The target is a YCII-related domain-containing protein from Actinomycetota.

Target sequence, possibly a single domain: MKYLVLLIGDGELPNWNTMTPDEQAAVMQQFEQFDAACRERDGVKIEAGEALSGPSTTTTLRTRGGKLSVTEGPYAEVIEGLGGFYLVESPDLDTLLELLAILPAYDMQIQPAVDPYE

Starting nanobody, numbered sequentially along the chain: QVQLVESGGGLVQAGGSLRLSCAASGSLSSVGMMGWYRQAPGKERELVAAIRLSDGGTYYADSVKGRFTISRDNAKNTVYLQMNSLKPEDTAVYYCAAFDLRPLLVYWGQGTQVTVSS

Structure prediction before any mutation:
Amino acid sequence: MKYLVLLIGDGELPNWNTMTPDEQAAVMQQFEQFDAACRERDGVKIEAGEALSGPSTTTTLRTRGGKLSVTEGPYAEVIEGLGGFYLVESPDLDTLLELLAILPAYDMQIQPAVDPYE
Amino acid sequence: QVQLVESGGGLVQAGGSLRLSCAASGSLSSVGMMGWYRQAPGKERELVAAIRLSDGGTYYADSVKGRFTISRDNAKNTVYLQMNSLKPEDTAVYYCAAFDLRPLLVYWGQGTQVTVSS
């Protein structure tokens, strides 16, 4: 099953820009370990991932009463913290959560994807 | 999307030097740190050196401190690893890696072989 993983906040992590190079290198090692663990785990594959630009670059499109509305900025305040995503194939949620625990303790939202044609 | 291309690997005698290059292309605005990993046969992948793109702060593994120097050329979006006083233990495939600031996604090059003969 595919899962959309949204990295939606830093939680209790210090700001990246305040970290020393040694602290940043430790974070780099956590991401390398996550990548390696996913590659070694049967039924797990990172299908896609992207870093997203900051909230000032967002555009929100709405339609209400047949009228289209375009505004600059994110849909909701909580999405201001959205910095990236993964699309991950995993046999189940528990397996994916185990692997995601290797990453730094970001706030994440995990949602199963569905094939609307099956 | 970040593509990384390594070059500069090869065969060298112990005590010799090599300079690795990693040319980065694509969407680089969110890349905060770049570095070099290595993997010898039968060993785990090891972070060797990293450089923070914002201010040039560096990290080195203890095994290479004083012998290896990471540097960058901002005009060419290229990161270098100068490897001096090479030892047979430095024999490995060397991989360039790039990390986004948020989220911390890893982009990998294809690797370049370094072989140090005794």

Every structure and every effect on binding described here is computed, not measured.

## Round 1

Q: The nanobody's Gly57 (CDR2) grazes target Pro21, and its Leu104 (CDR3) rests against target Phe31. What follows from swapping glycine 57 to proline and leucine 104 to asparagine?

A: The variant is a poorer predicted binder, with no reliable placement on the target. Polar asparagine may suit Phe31 less well, or proline may strain CDR2. The starting design remains the current lead.

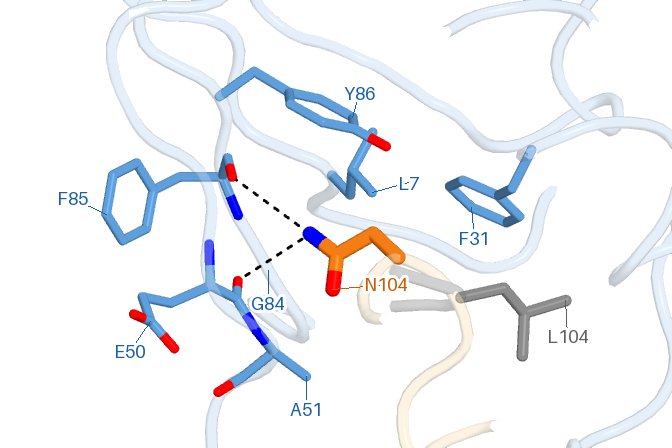
Leucine 104 (gray) to asparagine (orange), with target residues including Phe31 and Tyr86 in blue. Throughout, dashed lines are the polar contacts of just the one model drawn; the text counts only contacts that most of the models share.

## Round 2

Q: Phe99 in CDR3 lies against target Met28 and Phe31. How does phenylalanine 99 to leucine fare alongside glycine 57 to tyrosine, beside target Pro21?

A: The pair is predicted to be harmful. No dependable complex emerges, but leucine may cover the hydrophobic patch less fully than a ring.

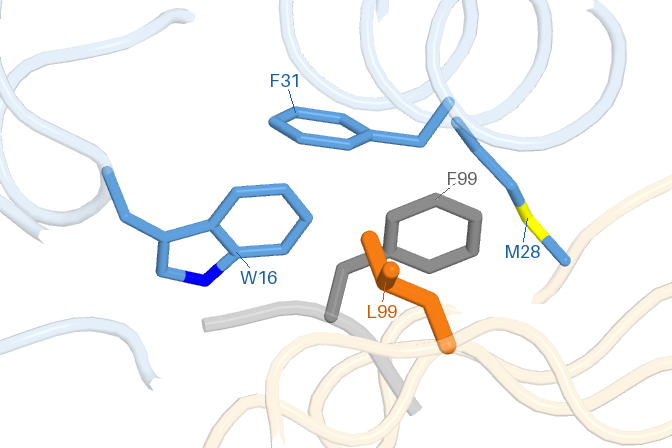
Phenylalanine 99 to leucine, with target Trp16, Met28 and Phe31.

## Round 3

Q: Gly35 in CDR1 has no steady target contact, while Leu105 in CDR3 meets target Gly49 and Glu50. What about glycine 35 to leucine with leucine 105 to tyrosine?

A: This is a poorer predicted binder of uncertain orientation. Both swaps add bulk, perhaps where there is little room.

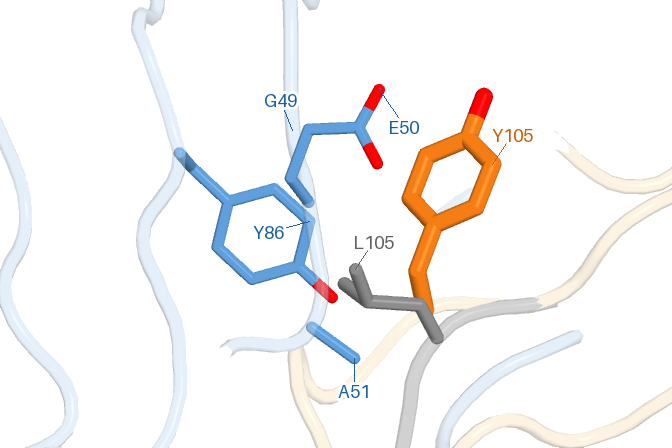
Leucine 105 to tyrosine, with target Gly49, Glu50 and Tyr86.

## Round 4

Q: Arg102 in CDR3 brushes target Ala51, Leu52, Gly81 and Gly83. What comes of arginine 102 to phenylalanine plus leucine 104 to arginine, at target Phe31?

A: The swaps are predicted to be harmful. Their contacts are unresolved, though burying a charge beside Phe31 could be costly.

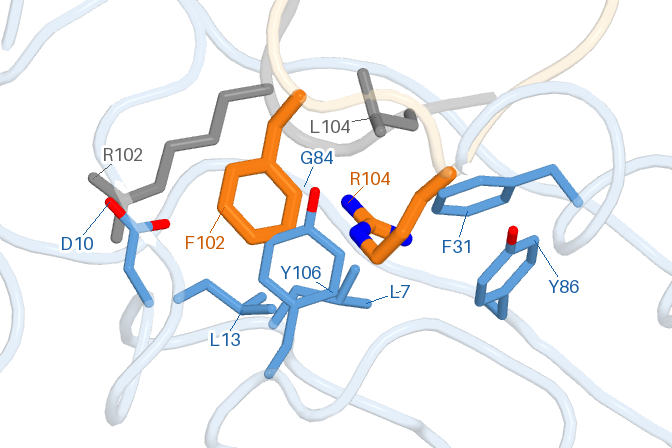
Leucine 104 to arginine and arginine 102 to phenylalanine, with target Leu7, Phe31 and Tyr86.

## Round 5

Q: In CDR3, Asp100 touches target Ala51 and Leu104 touches target Phe31. How do aspartate 100 to leucine and leucine 104 to tryptophan fare?

A: They make a poorer predicted binder. Without a trustworthy structure, neither swap can be singled out.

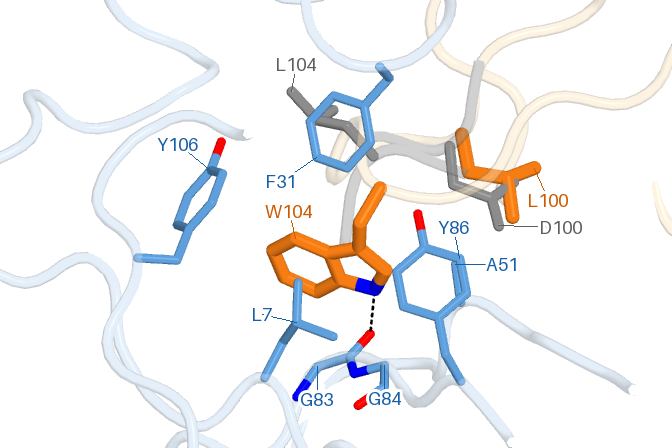
Leucine 104 to tryptophan and aspartate 100 to leucine, with target Phe31, Ala51 and Tyr86.

## Round 6

Q: Arg102 only skims the target around Ala51, and Val106, also in CDR3, hardly reaches target Phe31. What do arginine 102 to lysine and valine 106 to leucine do?

A: The pair is predicted to be helpful and enters the current lead. Lys102 lies against target Glu50, and Leu106 against target Met28 and Glu32. Binder Met33 gains target Pro21 and Ala25, although Asp100 loses target Ala51 and Leu105 loses target Glu50. Closer packing along the target's helix may explain the gain.

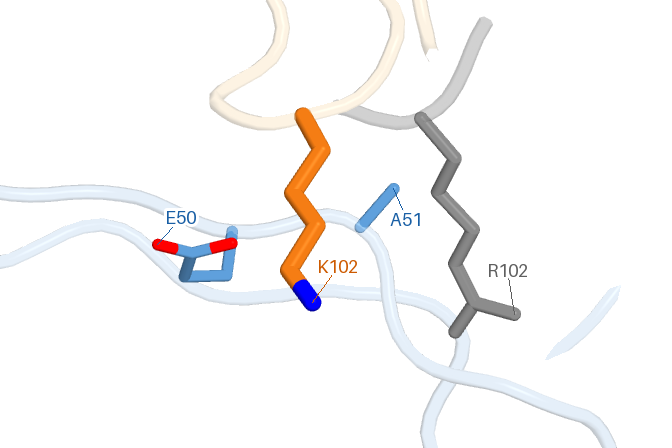
Arginine 102 to lysine, with target Glu50 and Ala51.

## Round 7

Q: Gly35 now grazes target Met28, Phe99 contacts target Trp16, Val27, Met28 and Phe31, and Lys102 meets target Glu50. What happens with glycine 35 to arginine, phenylalanine 99 to leucine and lysine 102 to tyrosine?

A: The result is a far poorer predicted binder that cannot be placed reliably. Arginine may crowd Met28 while leucine underfills the hydrophobic patch.

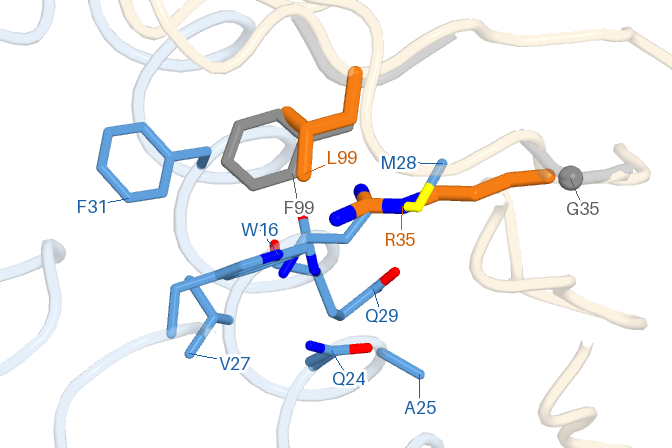
Phenylalanine 99 to leucine and glycine 35 to arginine, with target Trp16, Met28 and Phe31.

## Round 8

Q: Met34 in CDR1 brushes target Met28. What is the effect of methionine 34 to leucine with lysine 102 to asparagine, beside target Glu50?

A: Together they are predicted to be harmful. Neither new residue holds a steady contact, and binder Leu104 loses its backbone hydrogen bond to target Tyr86. Short, neutral asparagine is probably a weaker partner for Glu50.

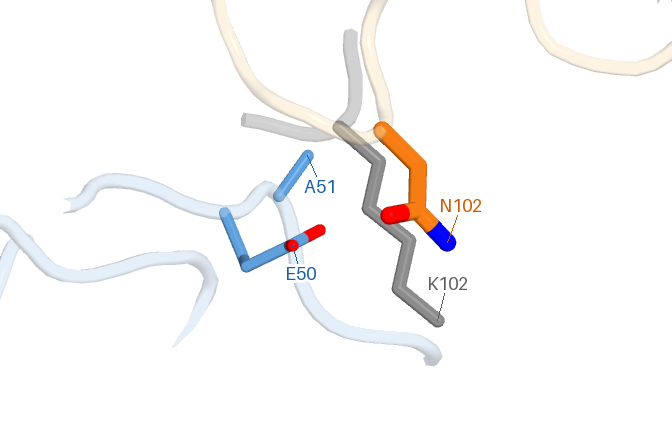
Lysine 102 to asparagine, with target Glu50 and Ala51.

## Round 9

Q: Met33 (CDR1) nestles among target Trp16, Pro21, Gln24, Ala25 and Met28. Tyr59 (CDR2) covers target Asp22 and Ala25, and Leu104 meets target Phe31 and Tyr86. What about methionine 33 to phenylalanine, tyrosine 59 to arginine and leucine 104 to tryptophan?

A: The combination is predicted to be very harmful and yields no credible complex. A rigid ring may not fit where flexible methionine does, or Tyr59 may be missed.

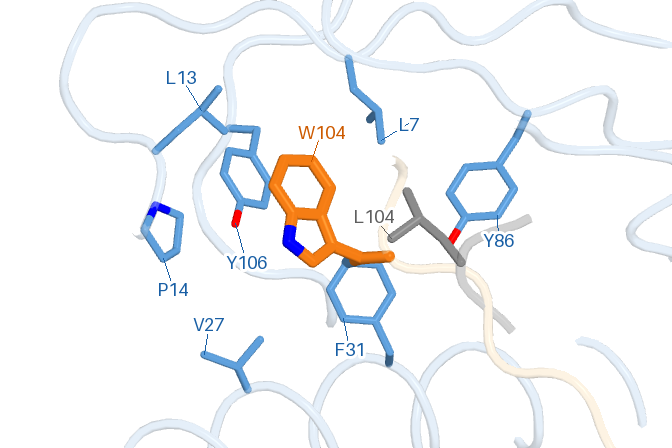
Leucine 104 to tryptophan, with target Leu13, Phe31 and Tyr86.

## Round 10

Q: Phe99 occupies the patch around target Met28, and Lys102 adjoins target Glu50. How do phenylalanine 99 to tyrosine and lysine 102 to histidine fare?

A: A much poorer predicted binder results, with no settled placement. The hydrophobic patch may disfavor a hydroxyl, and histidine may pair less well with Glu50.

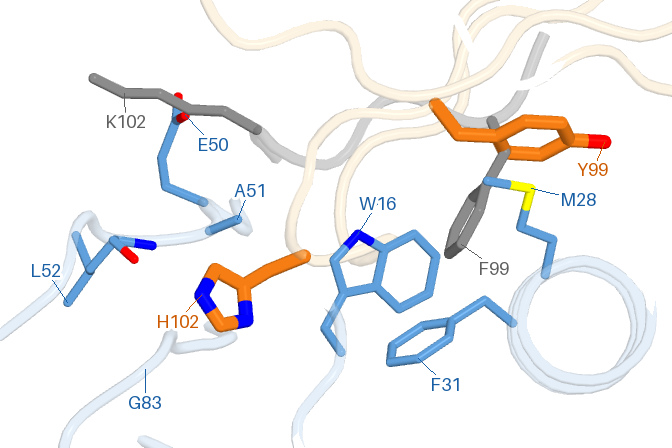
Phenylalanine 99 to tyrosine and lysine 102 to histidine, with target Trp16, Met28, Phe31 and Glu50.

## Round 11

Q: Leu104 touches target Phe31 and Tyr86, and Leu106 touches target Met28 and Glu32. What follows from leucine 104 to tyrosine and leucine 106 to lysine?

A: These swaps are predicted to be strongly harmful. The geometry is uncertain, but both may bring polar groups into largely nonpolar packing.

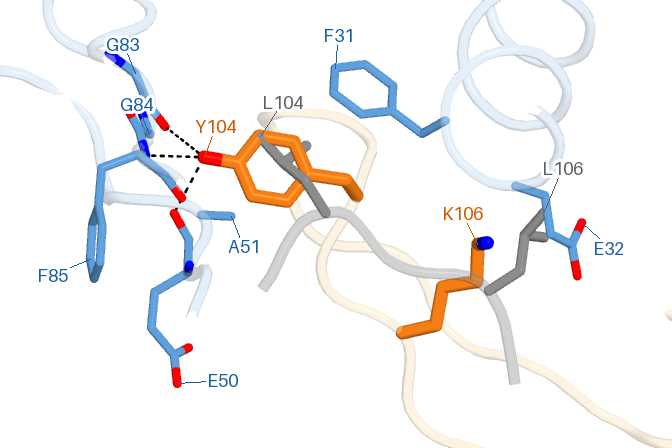
Leucine 104 to tyrosine and leucine 106 to lysine, with target Phe31, Glu32 and Glu50.

## Round 12

Q: Pro103 in CDR3 rests on target Gly49 and Glu50. Leu104 contacts target Phe31 and Tyr86, with a backbone hydrogen bond to the latter. What do proline 103 to leucine and leucine 104 to phenylalanine do?

A: They give a better predicted binder, which becomes the current lead. Leu103 keeps target Glu50, while Phe104 lacks the hydrogen bond but settles among target Leu7, Phe31, Gly49, Glu50, Ala51, Gly84 and Tyr86. Lys102 gains a backbone-to-backbone hydrogen bond with target Ala51. The ring probably fills a pocket between helix and strands, and removing proline may let the loop adjust.

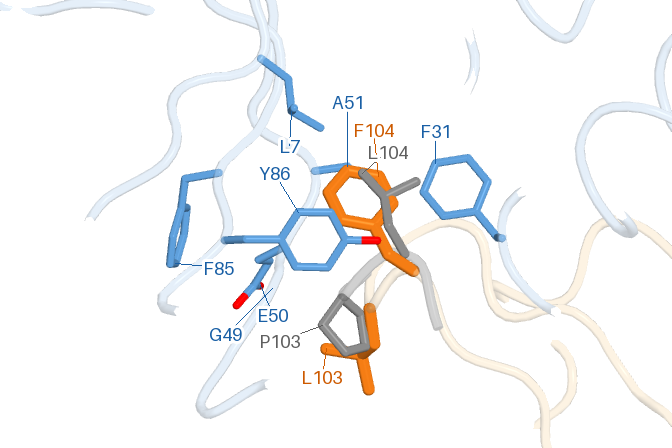
Leucine 104 to phenylalanine and proline 103 to leucine, with target Leu7, Phe31, Glu50 and Tyr86.

## Round 13

Q: In CDR3, Leu101 touches target Trp16, Lys102 target Glu50 and Ala51, and Leu106 target Met28 and Glu32. What about leucine 101 to methionine, lysine 102 to glutamine and leucine 106 to methionine?

A: The set is predicted to be harmless but no improvement, so the current lead stays. The methionines keep the same partners, and Gln102 hydrogen-bonds to Glu50 while retaining the Ala51 backbone bond. These similar contacts seem sufficient, although Phe99 loses target Val27 and Phe104 loses target Gly84.

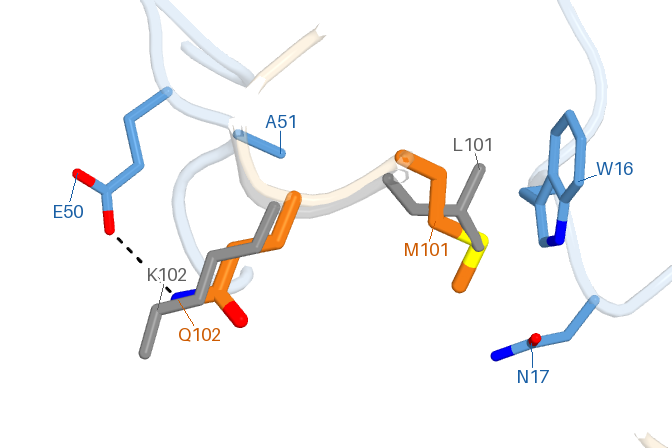
Lysine 102 to glutamine and leucine 101 to methionine, with target Trp16, Glu50 and Ala51.

## Round 14

Q: Gly57 skims target Pro21, and Tyr59 lies over target Asp22 and Ala25. What comes of glycine 57 to phenylalanine and tyrosine 59 to phenylalanine?

A: The variant is a far poorer predicted binder, with unresolved contacts. Every replacement of Gly57 so far accompanies a loss, suggesting a need for glycine, though the tyrosine hydroxyl could also matter.

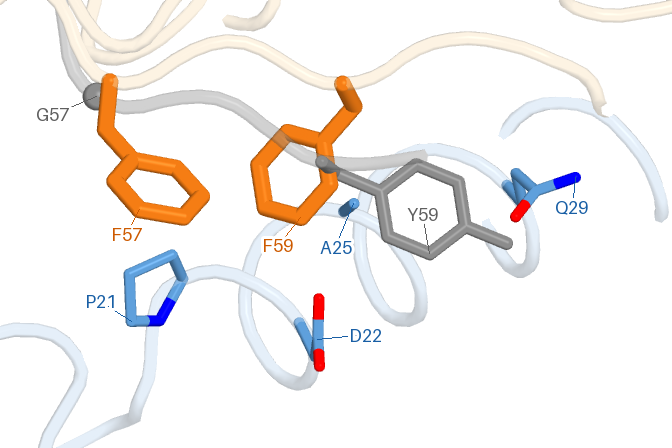
Tyrosine 59 and glycine 57 each to phenylalanine, with target Pro21, Asp22 and Ala25.

## Round 15

Q: Gly32 (CDR1) grazes target Trp16, and Ala97 (CDR3) grazes target Met28. Arg52 (CDR2) touches target Pro21 and hydrogen-bonds to target Gln24 and the Met19 backbone. How do glycine 32 to proline, arginine 52 to isoleucine and alanine 97 to isoleucine fare?

A: The trio is predicted to be helpful and joins the current lead. Pro32 now presses against Trp16, Ile52 against Gln24 and Ile97 against Met28, which framework Leu47 also reaches. The added nonpolar packing apparently outweighs losing arginine's hydrogen bonds and contacts with target Pro21, Val27 and Gly84.

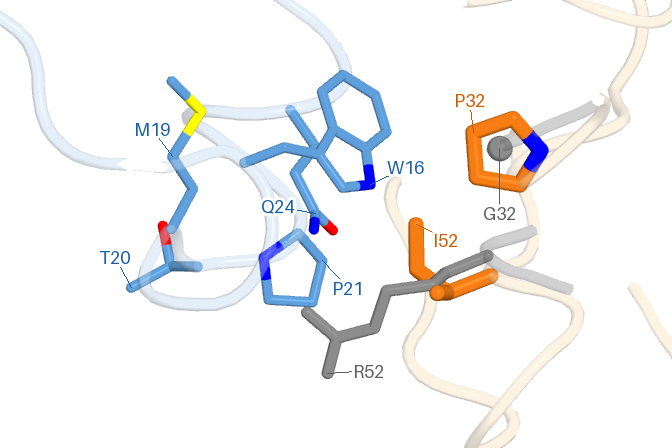
Arginine 52 to isoleucine and glycine 32 to proline, with target Trp16, Met19 and Gln24.

## Round 16

Q: Tyr59 covers target Asp22 and Ala25, and Phe104 fills the pocket lined by target Leu7, Phe31 and Tyr86. What happens with tyrosine 59 to arginine and phenylalanine 104 to tyrosine?

A: The pair is predicted to be very harmful. Yet Arg59 forms a salt bridge with Asp22, and Tyr104 hydrogen-bonds to the backbone of target Gly83, while binder Leu47 loses target Ala25. The contacts do not readily explain the drop, though stripping water from polar groups may cost more than the bonds repay.

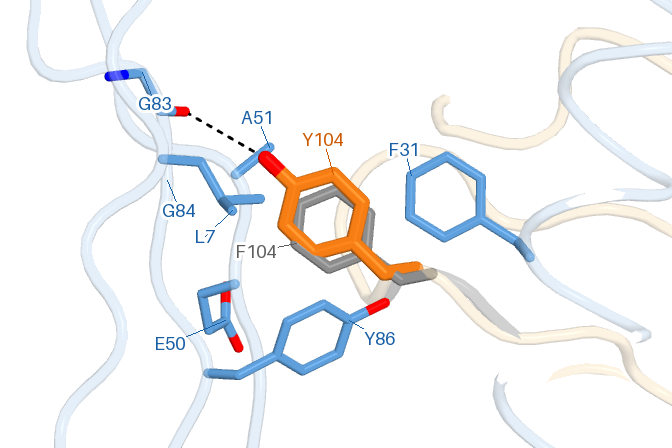
Phenylalanine 104 to tyrosine, with target Phe31, Gly83 and Tyr86.

## Round 17

Q: Lys102 now makes a salt bridge with target Glu50, Leu103 leans on that same residue, and Phe104 sits in the pocket. What about lysine 102 to glycine, leucine 103 to histidine and phenylalanine 104 to glutamine?

A: This is a much poorer predicted binder. Gly102 keeps only the backbone bond to target Ala51. His103 hydrogen-bonds to Glu50, and Gln104 to target Phe85 and Tyr86, but it misses target Leu7 and Gly49. The new bonds probably cannot replace the ring and the salt bridge.

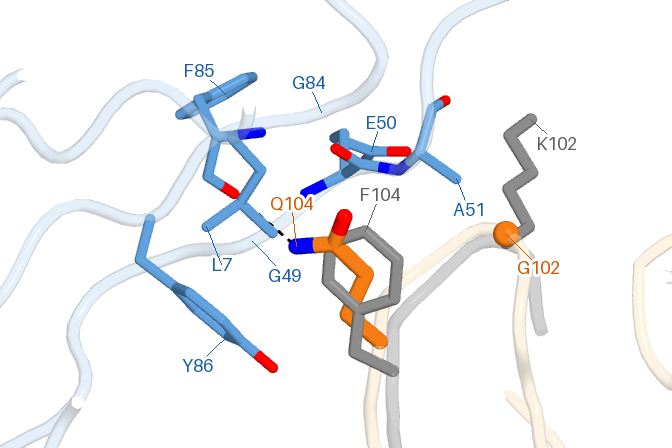
Phenylalanine 104 to glutamine and lysine 102 to glycine, with target Glu50, Phe85 and Tyr86.

## Round 18

Q: Ile52 rests on target Gln24, and Phe104 lies among target Leu7, Phe31 and Tyr86. What do isoleucine 52 to alanine and phenylalanine 104 to tryptophan do?

A: They are predicted to be harmless, with no clear gain, and are not kept. Ala52 hardly reaches Gln24, while Trp104 occupies the pocket, touches target Leu13 and hydrogen-bonds to its backbone. The pocket seems to accept a larger ring in this setting, though opposing effects could be cancelling.

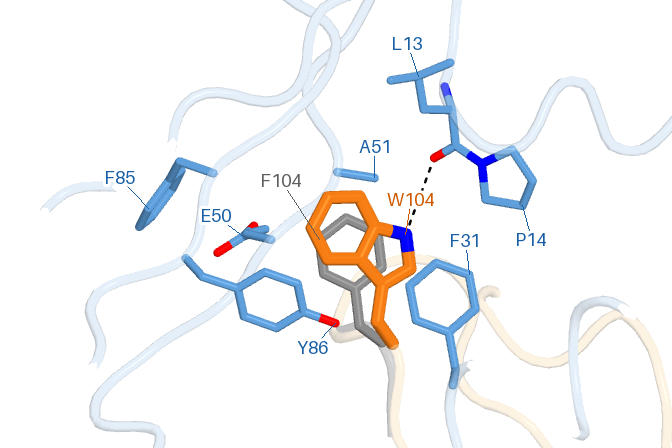
Phenylalanine 104 to tryptophan, with target Leu13, Phe31 and Tyr86.

## Round 19

Q: Tyr59 contacts target Asp22 and Ala25, and Phe99 contacts target Trp16, Met28 and Phe31. How do tyrosine 59 to isoleucine and phenylalanine 99 to tyrosine fare?

A: The swaps are predicted to be very harmful, leaving no reliable complex. Isoleucine may cover the helix poorly, or the added hydroxyl may disturb the hydrophobic patch.

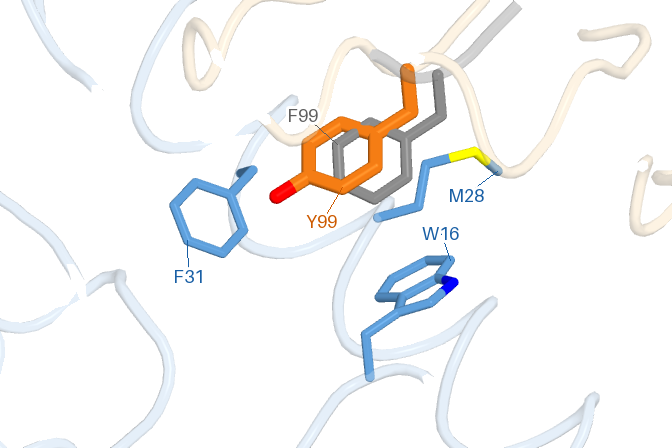
Phenylalanine 99 to tyrosine, with target Trp16, Met28 and Phe31.

## What the predictions favor

The best design carries the swaps from rounds 6, 12 and 15 and is a far better predicted binder than the start, with a confidently modelled interface.

Its sequence: QVQLVESGGGLVQAGGSLRLSCAASGSLSSVPMMGWYRQAPGKERELVAAIILSDGGTYYADSVKGRFTISRDNAKNTVYLQMNSLKPEDTAVYYCIAFDLKLFLLYWGQGTQVTVSS

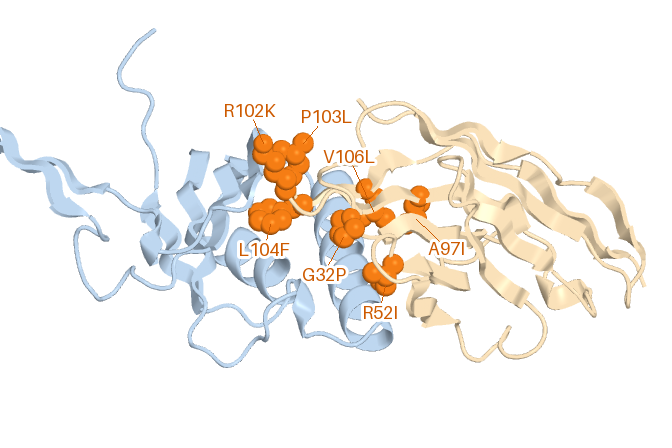
The final complex, with the target pale blue, the binder pale orange and side chains that differ from the start as orange spheres.

Because no swap is tested alone, preferences at single positions are inferences. The predictions favor nonpolar packing around target Trp16, Met28 and Phe31, supplied by binder Pro32, Met33, Ile97, Phe99, Leu101 and Leu106, with methionine tolerated at 101 and 106. Binder Ile52, Tyr59 and framework Tyr37, Leu47 and Trp108 extend the cover along the target's helix.

At the target's strands, they favor phenylalanine at binder position 104, or tryptophan in some settings, to fill the pocket by target Leu7, Phe31 and Tyr86. Beside it, Leu103 and a long polar residue at 102, lysine or glutamine, engage target Glu50, while the backbone at 102 bonds to target Ala51.

The predictions argue against replacing binder Gly35, Gly57, Tyr59 or Phe99, and against asparagine, glutamine, arginine or tyrosine at 104. On this surface, they generally favor well-fitted hydrophobic side chains over extra hydrogen bonds.